The target is a bacterial YCII-related domain-containing protein, and the sequence used here may be a single domain of it. The site lies along a helical stretch of its surface, together with neighbouring strands and loops and the C-terminal tail.

Target sequence: MYFSILIYGEDGAWEQLPPEEQQKVMEGHKALQKALGERGPFATAKLMGASAAVTLQPVTEGADALVLDGPFADTKERFLGFYGAEFEDLDEAIRFARFLSSAYARIEVRPVEWAGGVLAQEA

The starting design is a three-helix minibinder of 63 residues: MDELTEEELDQMQDQIMRYWFGLELDEELLREHYERVAEFVDEGSPRVVRIYRQLKQILEQLQ

Modelled complex:
């Protein structure tokens, strides 16, 4: 079964972390990617800051979406990136997601209903 | 006797993580890592192939 591991954080929170805590976060990502890579293929991406985003508004029938500057969520926490990988169950997915645990980010683990496409350059 | 060690791959991954988190980079070291891992990609483990692709993507973005 495929799961998403979704990463959220507040604007500026990364830059405010002491270097020691930043190192722990990076080591967590390194360890997670090493462990996932030993099991098979996985997907991951880190998004650029929310200031690089635009939002397309919902449409009514026959209209083009309005394009607004910035992310759609008017909250402090921004979607920062994700992992996608196959796990036996939710408990296993949580165990792997714990590599990313920190005071810096909130981690949401959710099963994937269906998936397709590629993010990385193929071989 | 020439093969990539796990320690070498760990060092390459450290530089990849530094790039992704916006920390100061050694671009010359990234190029050396890319050239080193590229020697093994054809018969490389999944980890070797992934690190090769990640370094390639980073170097393309730096151009």
């Amino acid at each position: 079964m495929y799961f998403s591991i979704l990463i959220y954080g507040e604007d500026g929170a990364w830059e405010q972390l002491p270097p020691e805590e930043q190192q722990k976060v990076m080591e967590g990502h390194k360890a997670l990617q090493k462990a996932l890579g030993e099991r098979g293929p996985f997907a991951t991406a880190k998004l650029m800051g929310a200031s690089a985003a635009v939002t397309l508004q919902p449409v009514t029938e026959g209209a083009d979406a309005l394009v607004l500057d910035g992310p759609f969520a008017d909250t402090k926490e921004r979607f920062l990136g994700f992992y996608g990988a196959e796990f036996e169950d939710l408990d296993e997915a949580i165990r792997f997601a714990r590599f990313l645990s920190s005071a810096y980010a909130r981690i949401e683990v959710r099963p994937v209903e269906w998936a397709g496409g590629v993010l990385a350059q193929e071989a | 006797m020439d093969e990539l060690t796990e320690e070498e791959l760990d060092q390459m991954q450290d530089q990849i993580m530094r790039y992704w988190f916006g920390l100061e980079l050694d671009e010359e070291l990234l190029r050396e890592h890319y050239e080193r891992v590229a020697e093994f990609v054809d018969e490389g483990s999944p980890r070797v192939v992934r690190i090769y692709r990640q370094l390639k993507q980073i170097l393309e973005q730096l151009q």

All structures and binding outcomes described here are computed predictions, and none has been measured experimentally. Every swap is made in the binder, on the best design so far. Initially this is the starting design, which the prediction cannot place reliably on the target.

Asp10→Tyr, in helix 1, gives a poorer predicted binder. A small acidic side chain becomes a bulky aromatic one, but neither version has a dependable position on the target, so no contact can explain the loss.

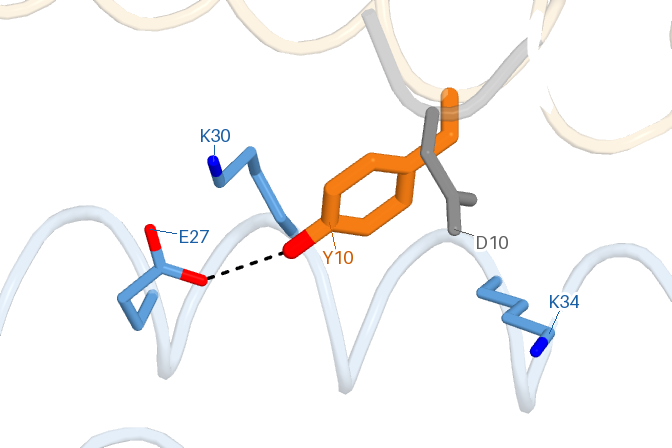
Asp10→Tyr, with the old side chain in gray, the new one in orange, and target Glu27, Lys30 and Lys34 in blue. These views use one predicted model apiece and draw its polar contacts as dashes; the description keeps to bonds found in a majority of the models.

Phe21→Arg, further along helix 1, is predicted to be damaging. It replaces a hydrophobic ring with a flexible, positively charged group, and the binder's placement remains too uncertain to interpret.

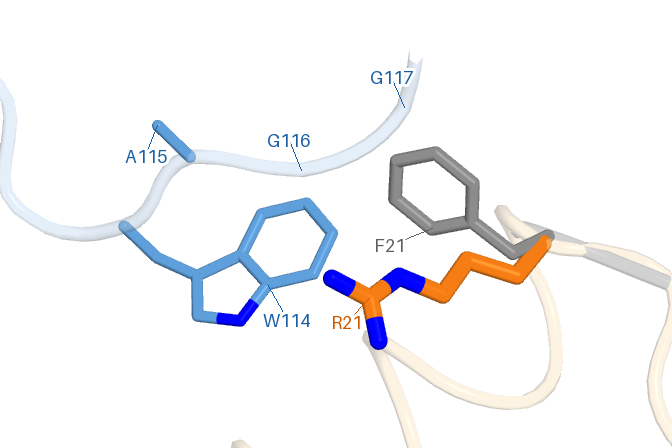
Phe21→Arg with target Trp114, Ala115, Gly116 and Gly117, the old binder laid onto the new pose.

Trp20→Phe is predicted to be tolerated. The smaller ring keeps this helix 1 position aromatic, but no clear binding mode emerges, and the starting design is retained.

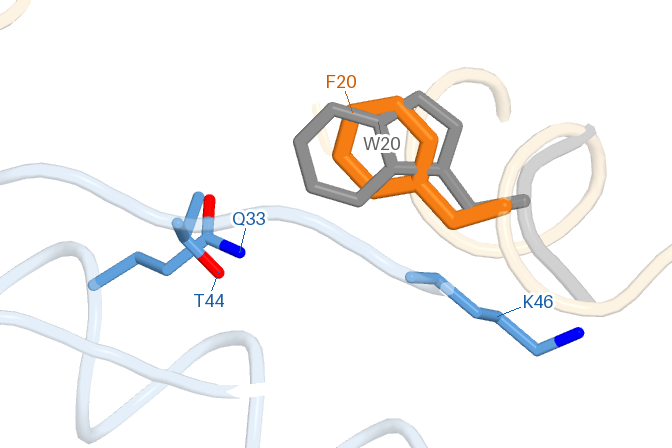
Trp20→Phe with target Gln33, Thr44 and Lys46.

Arg50→Phe, in helix 3, yields a better predicted binder and is carried forward. The binder now takes a well-defined position, with Phe50 resting against target Gln33, Phe42 and Thr44, where helix, loop and strand meet. This uncharged, partly aromatic patch probably suits a phenyl ring better than an arginine, whose charge is costly to bury.

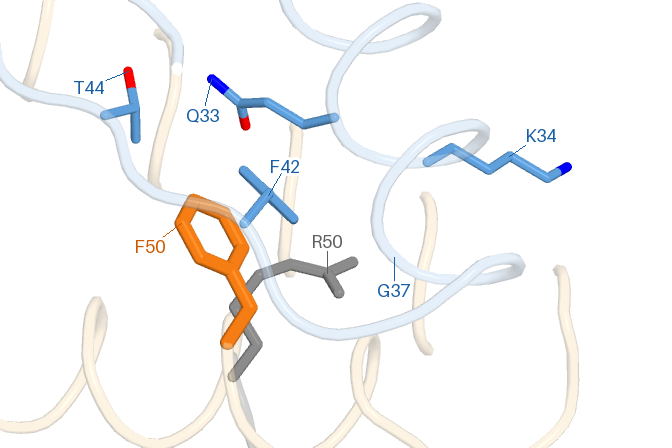
Arg50→Phe with target Gln33, Lys34, Gly37, Phe42 and Thr44.

Tyr52→Thr leaves predicted binding about the same and is not kept. Although only two residues from Phe50, this position makes no lasting contact with the target in either form.

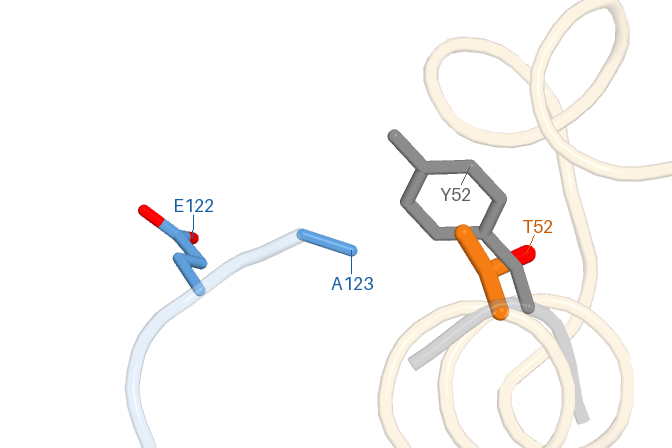
Tyr52→Thr with target Glu122 and Ala123.

With Asp14→Tyr in helix 1, the design is a poorer predicted binder. Asp14 forms a salt bridge with target Lys30, which a neutral tyrosine cannot reproduce, and the complex loses its defined arrangement. The charge pair may therefore help hold helix 1 in place.

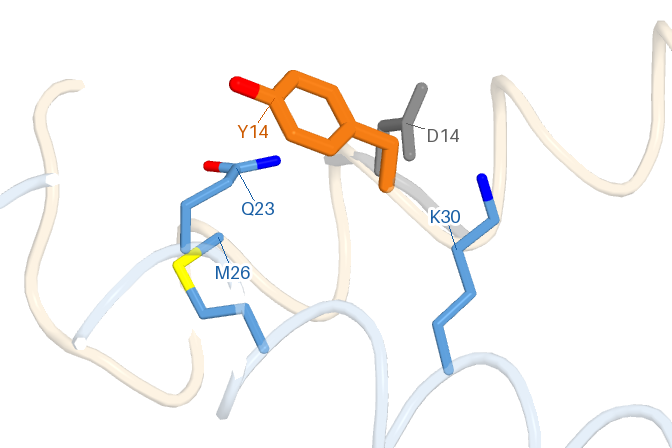
Asp14→Tyr with target Gln23, Met26 and Lys30.

Arg47→Lys, in helix 3, is predicted to be damaging. Arg47 lies against target Lys34 and Gly37 and shares a backbone-to-backbone hydrogen bond with Gly37, whereas with lysine the binder's placement becomes unreliable. Lysine plausibly keeps the repulsion from Lys34 while lacking arginine's flat packing surface.

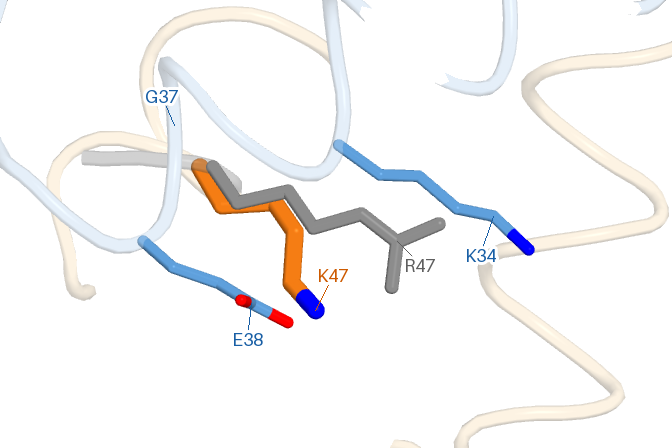
Arg47→Lys with target Lys34, Gly37 and Glu38.

Arg47→Tyr makes a far better predicted binder, which becomes the best design so far. Tyrosine preserves the contacts with target Lys34 and Gly37, including the backbone hydrogen bond, and also reaches Gln33. The gain probably comes from laying a broad ring on the target helix while removing a positive charge beside Lys34. Elsewhere, binder Met17 picks up target Met26, and binder Asp10 moves its salt bridge from target Lys34 to Lys30, coming near the similarly charged Glu27.

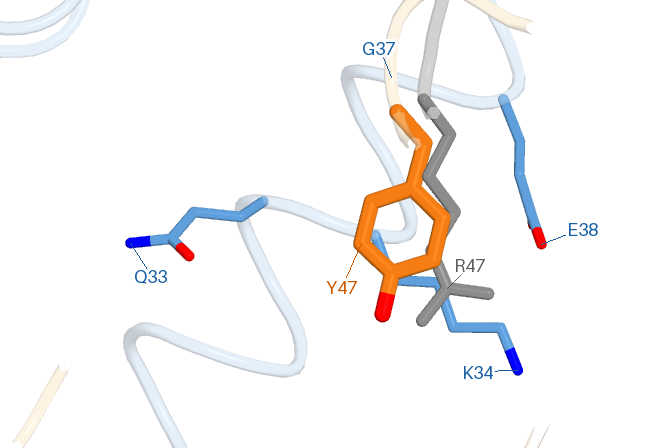
Arg47→Tyr with target Gln33, Lys34, Gly37 and Glu38.

Gln13→His and Met17→Ile, made together in helix 1, are predicted to be tolerated but are not adopted. Like glutamine, histidine touches target Lys30 and hydrogen-bonds to Gln33, though it trades a bond to the Lys30 backbone for packing against Gln33. Isoleucine meets the same target residues as methionine: Met26, His29 and Lys30. Binder Pro46 and Tyr47 lose touch with target Gly37 and Gln33, respectively.

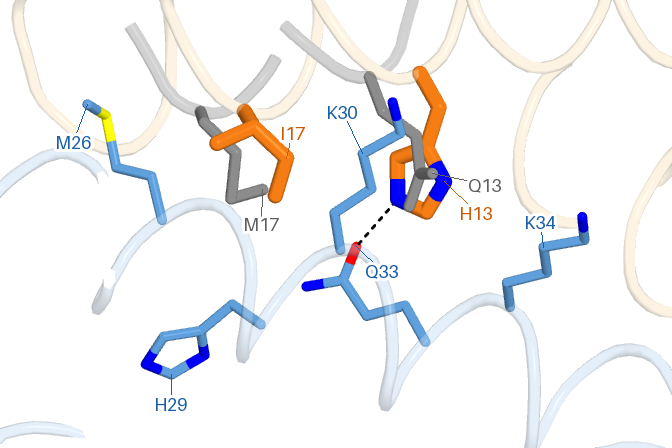
Gln13→His and Met17→Ile with target Met26, His29, Lys30, Gln33 and Lys34.

Pairing Met17→Ile with Phe40→His gives a poorer predicted binder. Position 17 again keeps its partners, position 40 in helix 2 has no persistent target contact, and binder Pro46 again leaves target Gly37. These contacts do not explain the decline. A polar ring at position 40 might disturb the binder's own packing, but neither swap is tested alone.

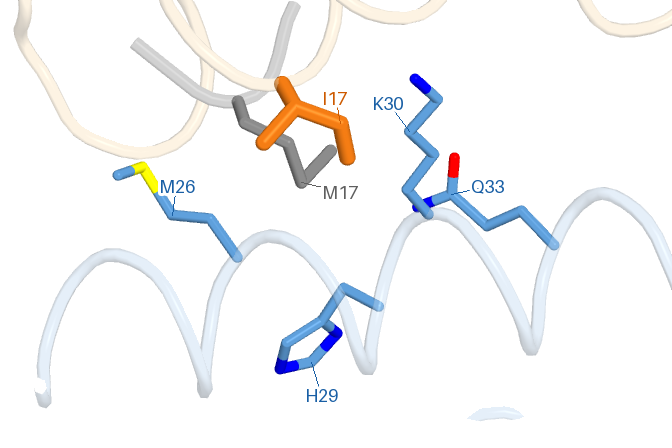
Met17→Ile with target Met26, His29, Lys30 and Gln33.

Gln13→His combined with Pro46→Ser is predicted to be advantageous, and both swaps are carried forward. His13 sits against target Lys30 and Gln33, keeping the hydrogen bond to Gln33. Ser46, in helix 3, covers target Gly37, Gly40 and Pro41 just as proline does. Binder Lys56 gains target Ala123 and binder Asp10 moves clear of target Glu27, while binder Met17 and Tyr47 lose target Met26 and Gln33, respectively. The benefit cannot be assigned to either swap individually.

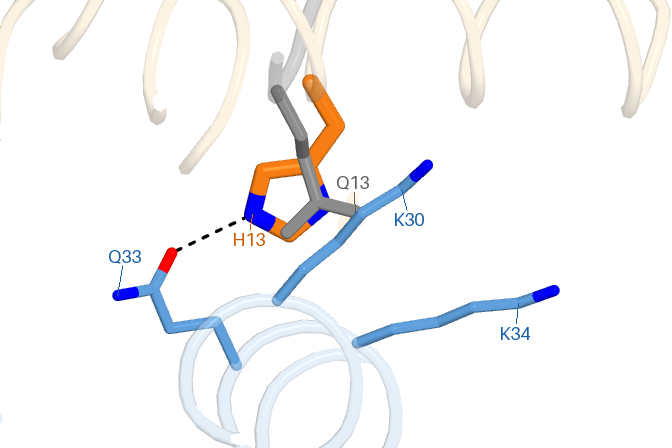
Gln13→His with target Lys30, Gln33 and Lys34.

Lys56→Arg, in helix 3, is neutral for predicted binding, so lysine stays. Its contact with target Ala123 gives way to a glancing approach to Gln121, suggesting that this hold on the tail contributes little.

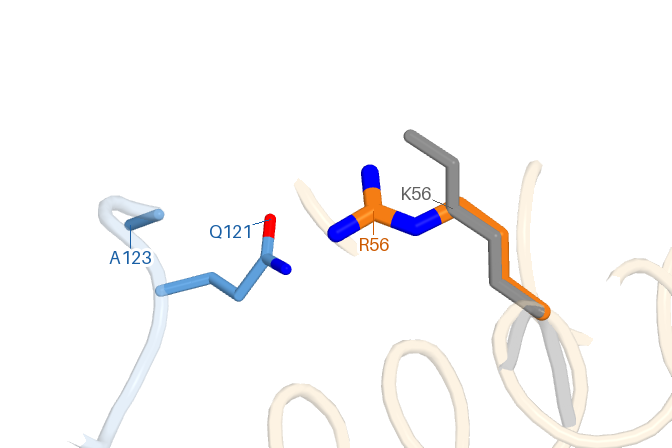
Lys56→Arg with target Gln121 and Ala123.

His13→Glu is predicted to be severely damaging. Glutamate still touches target Lys30 but forms no salt bridge with it, and it loses both the packing and the hydrogen bond to Gln33. Glutamine and histidine each make that bond, so its loss is a likely cause. An extra negative charge beside binder Asp10 and Asp14 may add to the cost.

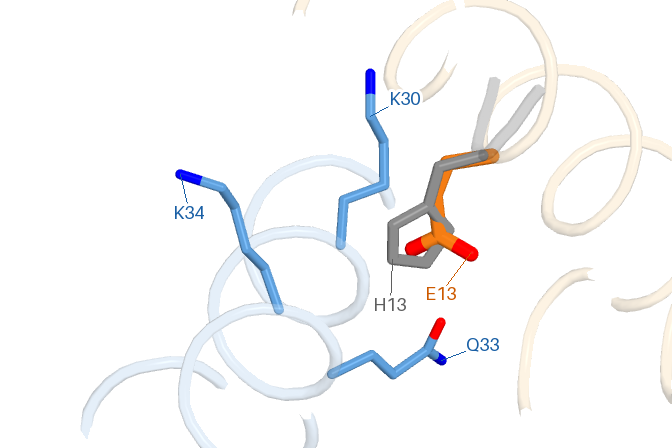
His13→Glu with target Lys30, Gln33 and Lys34.

Glu39→Gln, in helix 2, is predicted to be tolerated and is not retained. Neither side chain engages the target consistently. Binder Lys56 exchanges its contact with target Ala123 for a salt bridge with Glu122, without evident benefit.

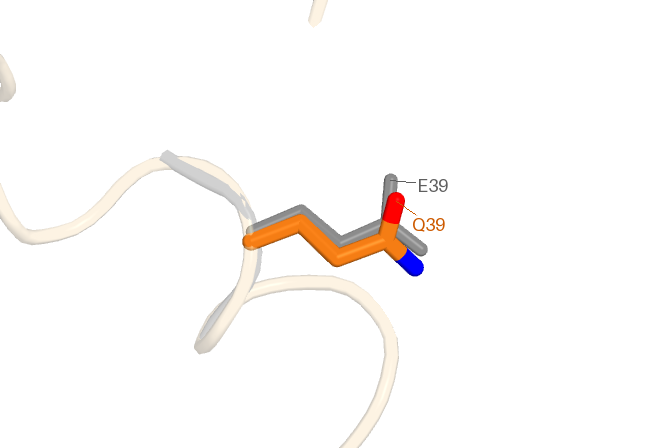
Glu39→Gln, with no target residue close enough to be drawn.

The design carrying Trp20→Phe and Ser46→Pro is a poorer predicted binder. Trp20 spans target Gln33, Thr44 and Lys46, and its backbone hydrogen-bonds to Lys46, whereas phenylalanine only grazes Gln33 and Lys46. The restored proline keeps target Gly40 but loses Gly37 and Pro41. Either loss could be responsible. The earlier tolerance of Trp20→Phe says little here, because that design has no settled interface.

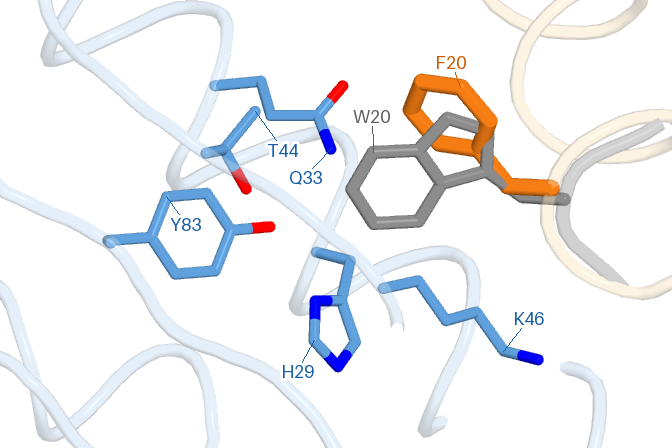
Trp20→Phe with target His29, Gln33, Thr44, Lys46 and Tyr83.

Met17→Ile with Glu60→Arg leaves predicted binding essentially unchanged, and neither swap is kept. Isoleucine adds target Met26 to the existing contacts with His29 and Lys30, while position 60 in helix 3 finds no regular partner with either charge.

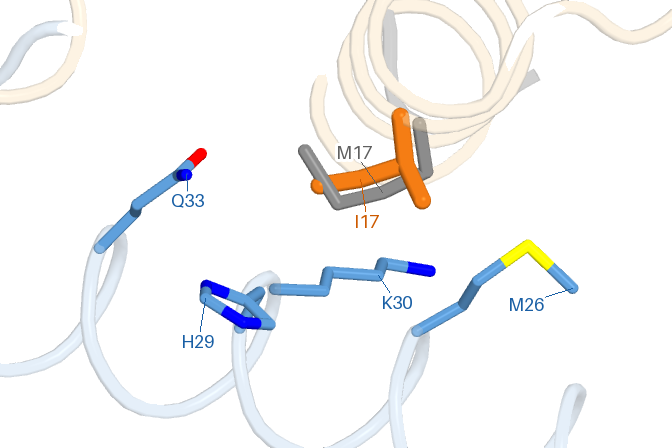
Met17→Ile with target Met26, His29, Lys30 and Gln33.

His33→Phe, in binder helix 2, is predicted to be tolerated and does not replace the best design so far. Neither ring stays in contact with the target, and small shifts elsewhere in the interface bring no net gain.

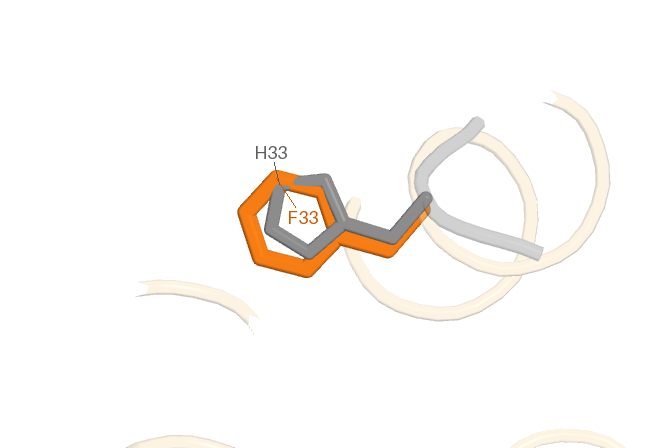
His33→Phe, with no target residue near enough to be shown.

The best design overall carries Gln13→His, Pro46→Ser, Arg47→Tyr and Arg50→Phe. It is a far better predicted binder than the starting design, and its interface is modelled with confidence.

Final sequence: MDELTEEELDQMHDQIMRYWFGLELDEELLREHYERVAEFVDEGSSYVVFIYRQLKQILEQLQ

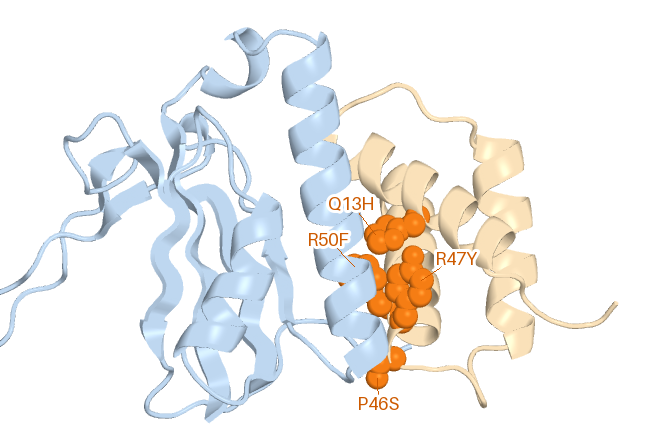
The final complex, with the target in pale blue, the binder in pale orange and the side chains that differ from the start as orange spheres.

Against this target, the predictions favor a binder that engages through helices 1 and 3, surrounding target Gln33. The clearest preference is for uncharged aromatic rings on helix 3: phenylalanine at binder position 50 against target Gln33, Phe42 and Thr44, and tyrosine at position 47 against target Lys34 and Gly37. Position 13 appears to need a side chain that hydrogen-bonds to target Gln33, and histidine there is favored in combination with serine at position 46.

On helix 1, the favored design meets the target's lysines with acidic side chains, Asp10 and Asp14 pairing with target Lys30 and Glu6 with target Lys34. It also keeps large rings, with binder Trp20 reaching the strand at target Thr44 and Lys46, and binder Phe21 lying against target Trp14, Val25, Met26 and His29. Position 17 seems to accept methionine or isoleucine, and swaps in helix 2 or at positions 52, 56 and 60 bring no predicted gain. The predictions argue against a positive charge at binder position 21, 47 or 50, against tyrosine in place of Asp10 or Asp14, against phenylalanine at 20 together with proline at 46, and strongly against glutamate at 13.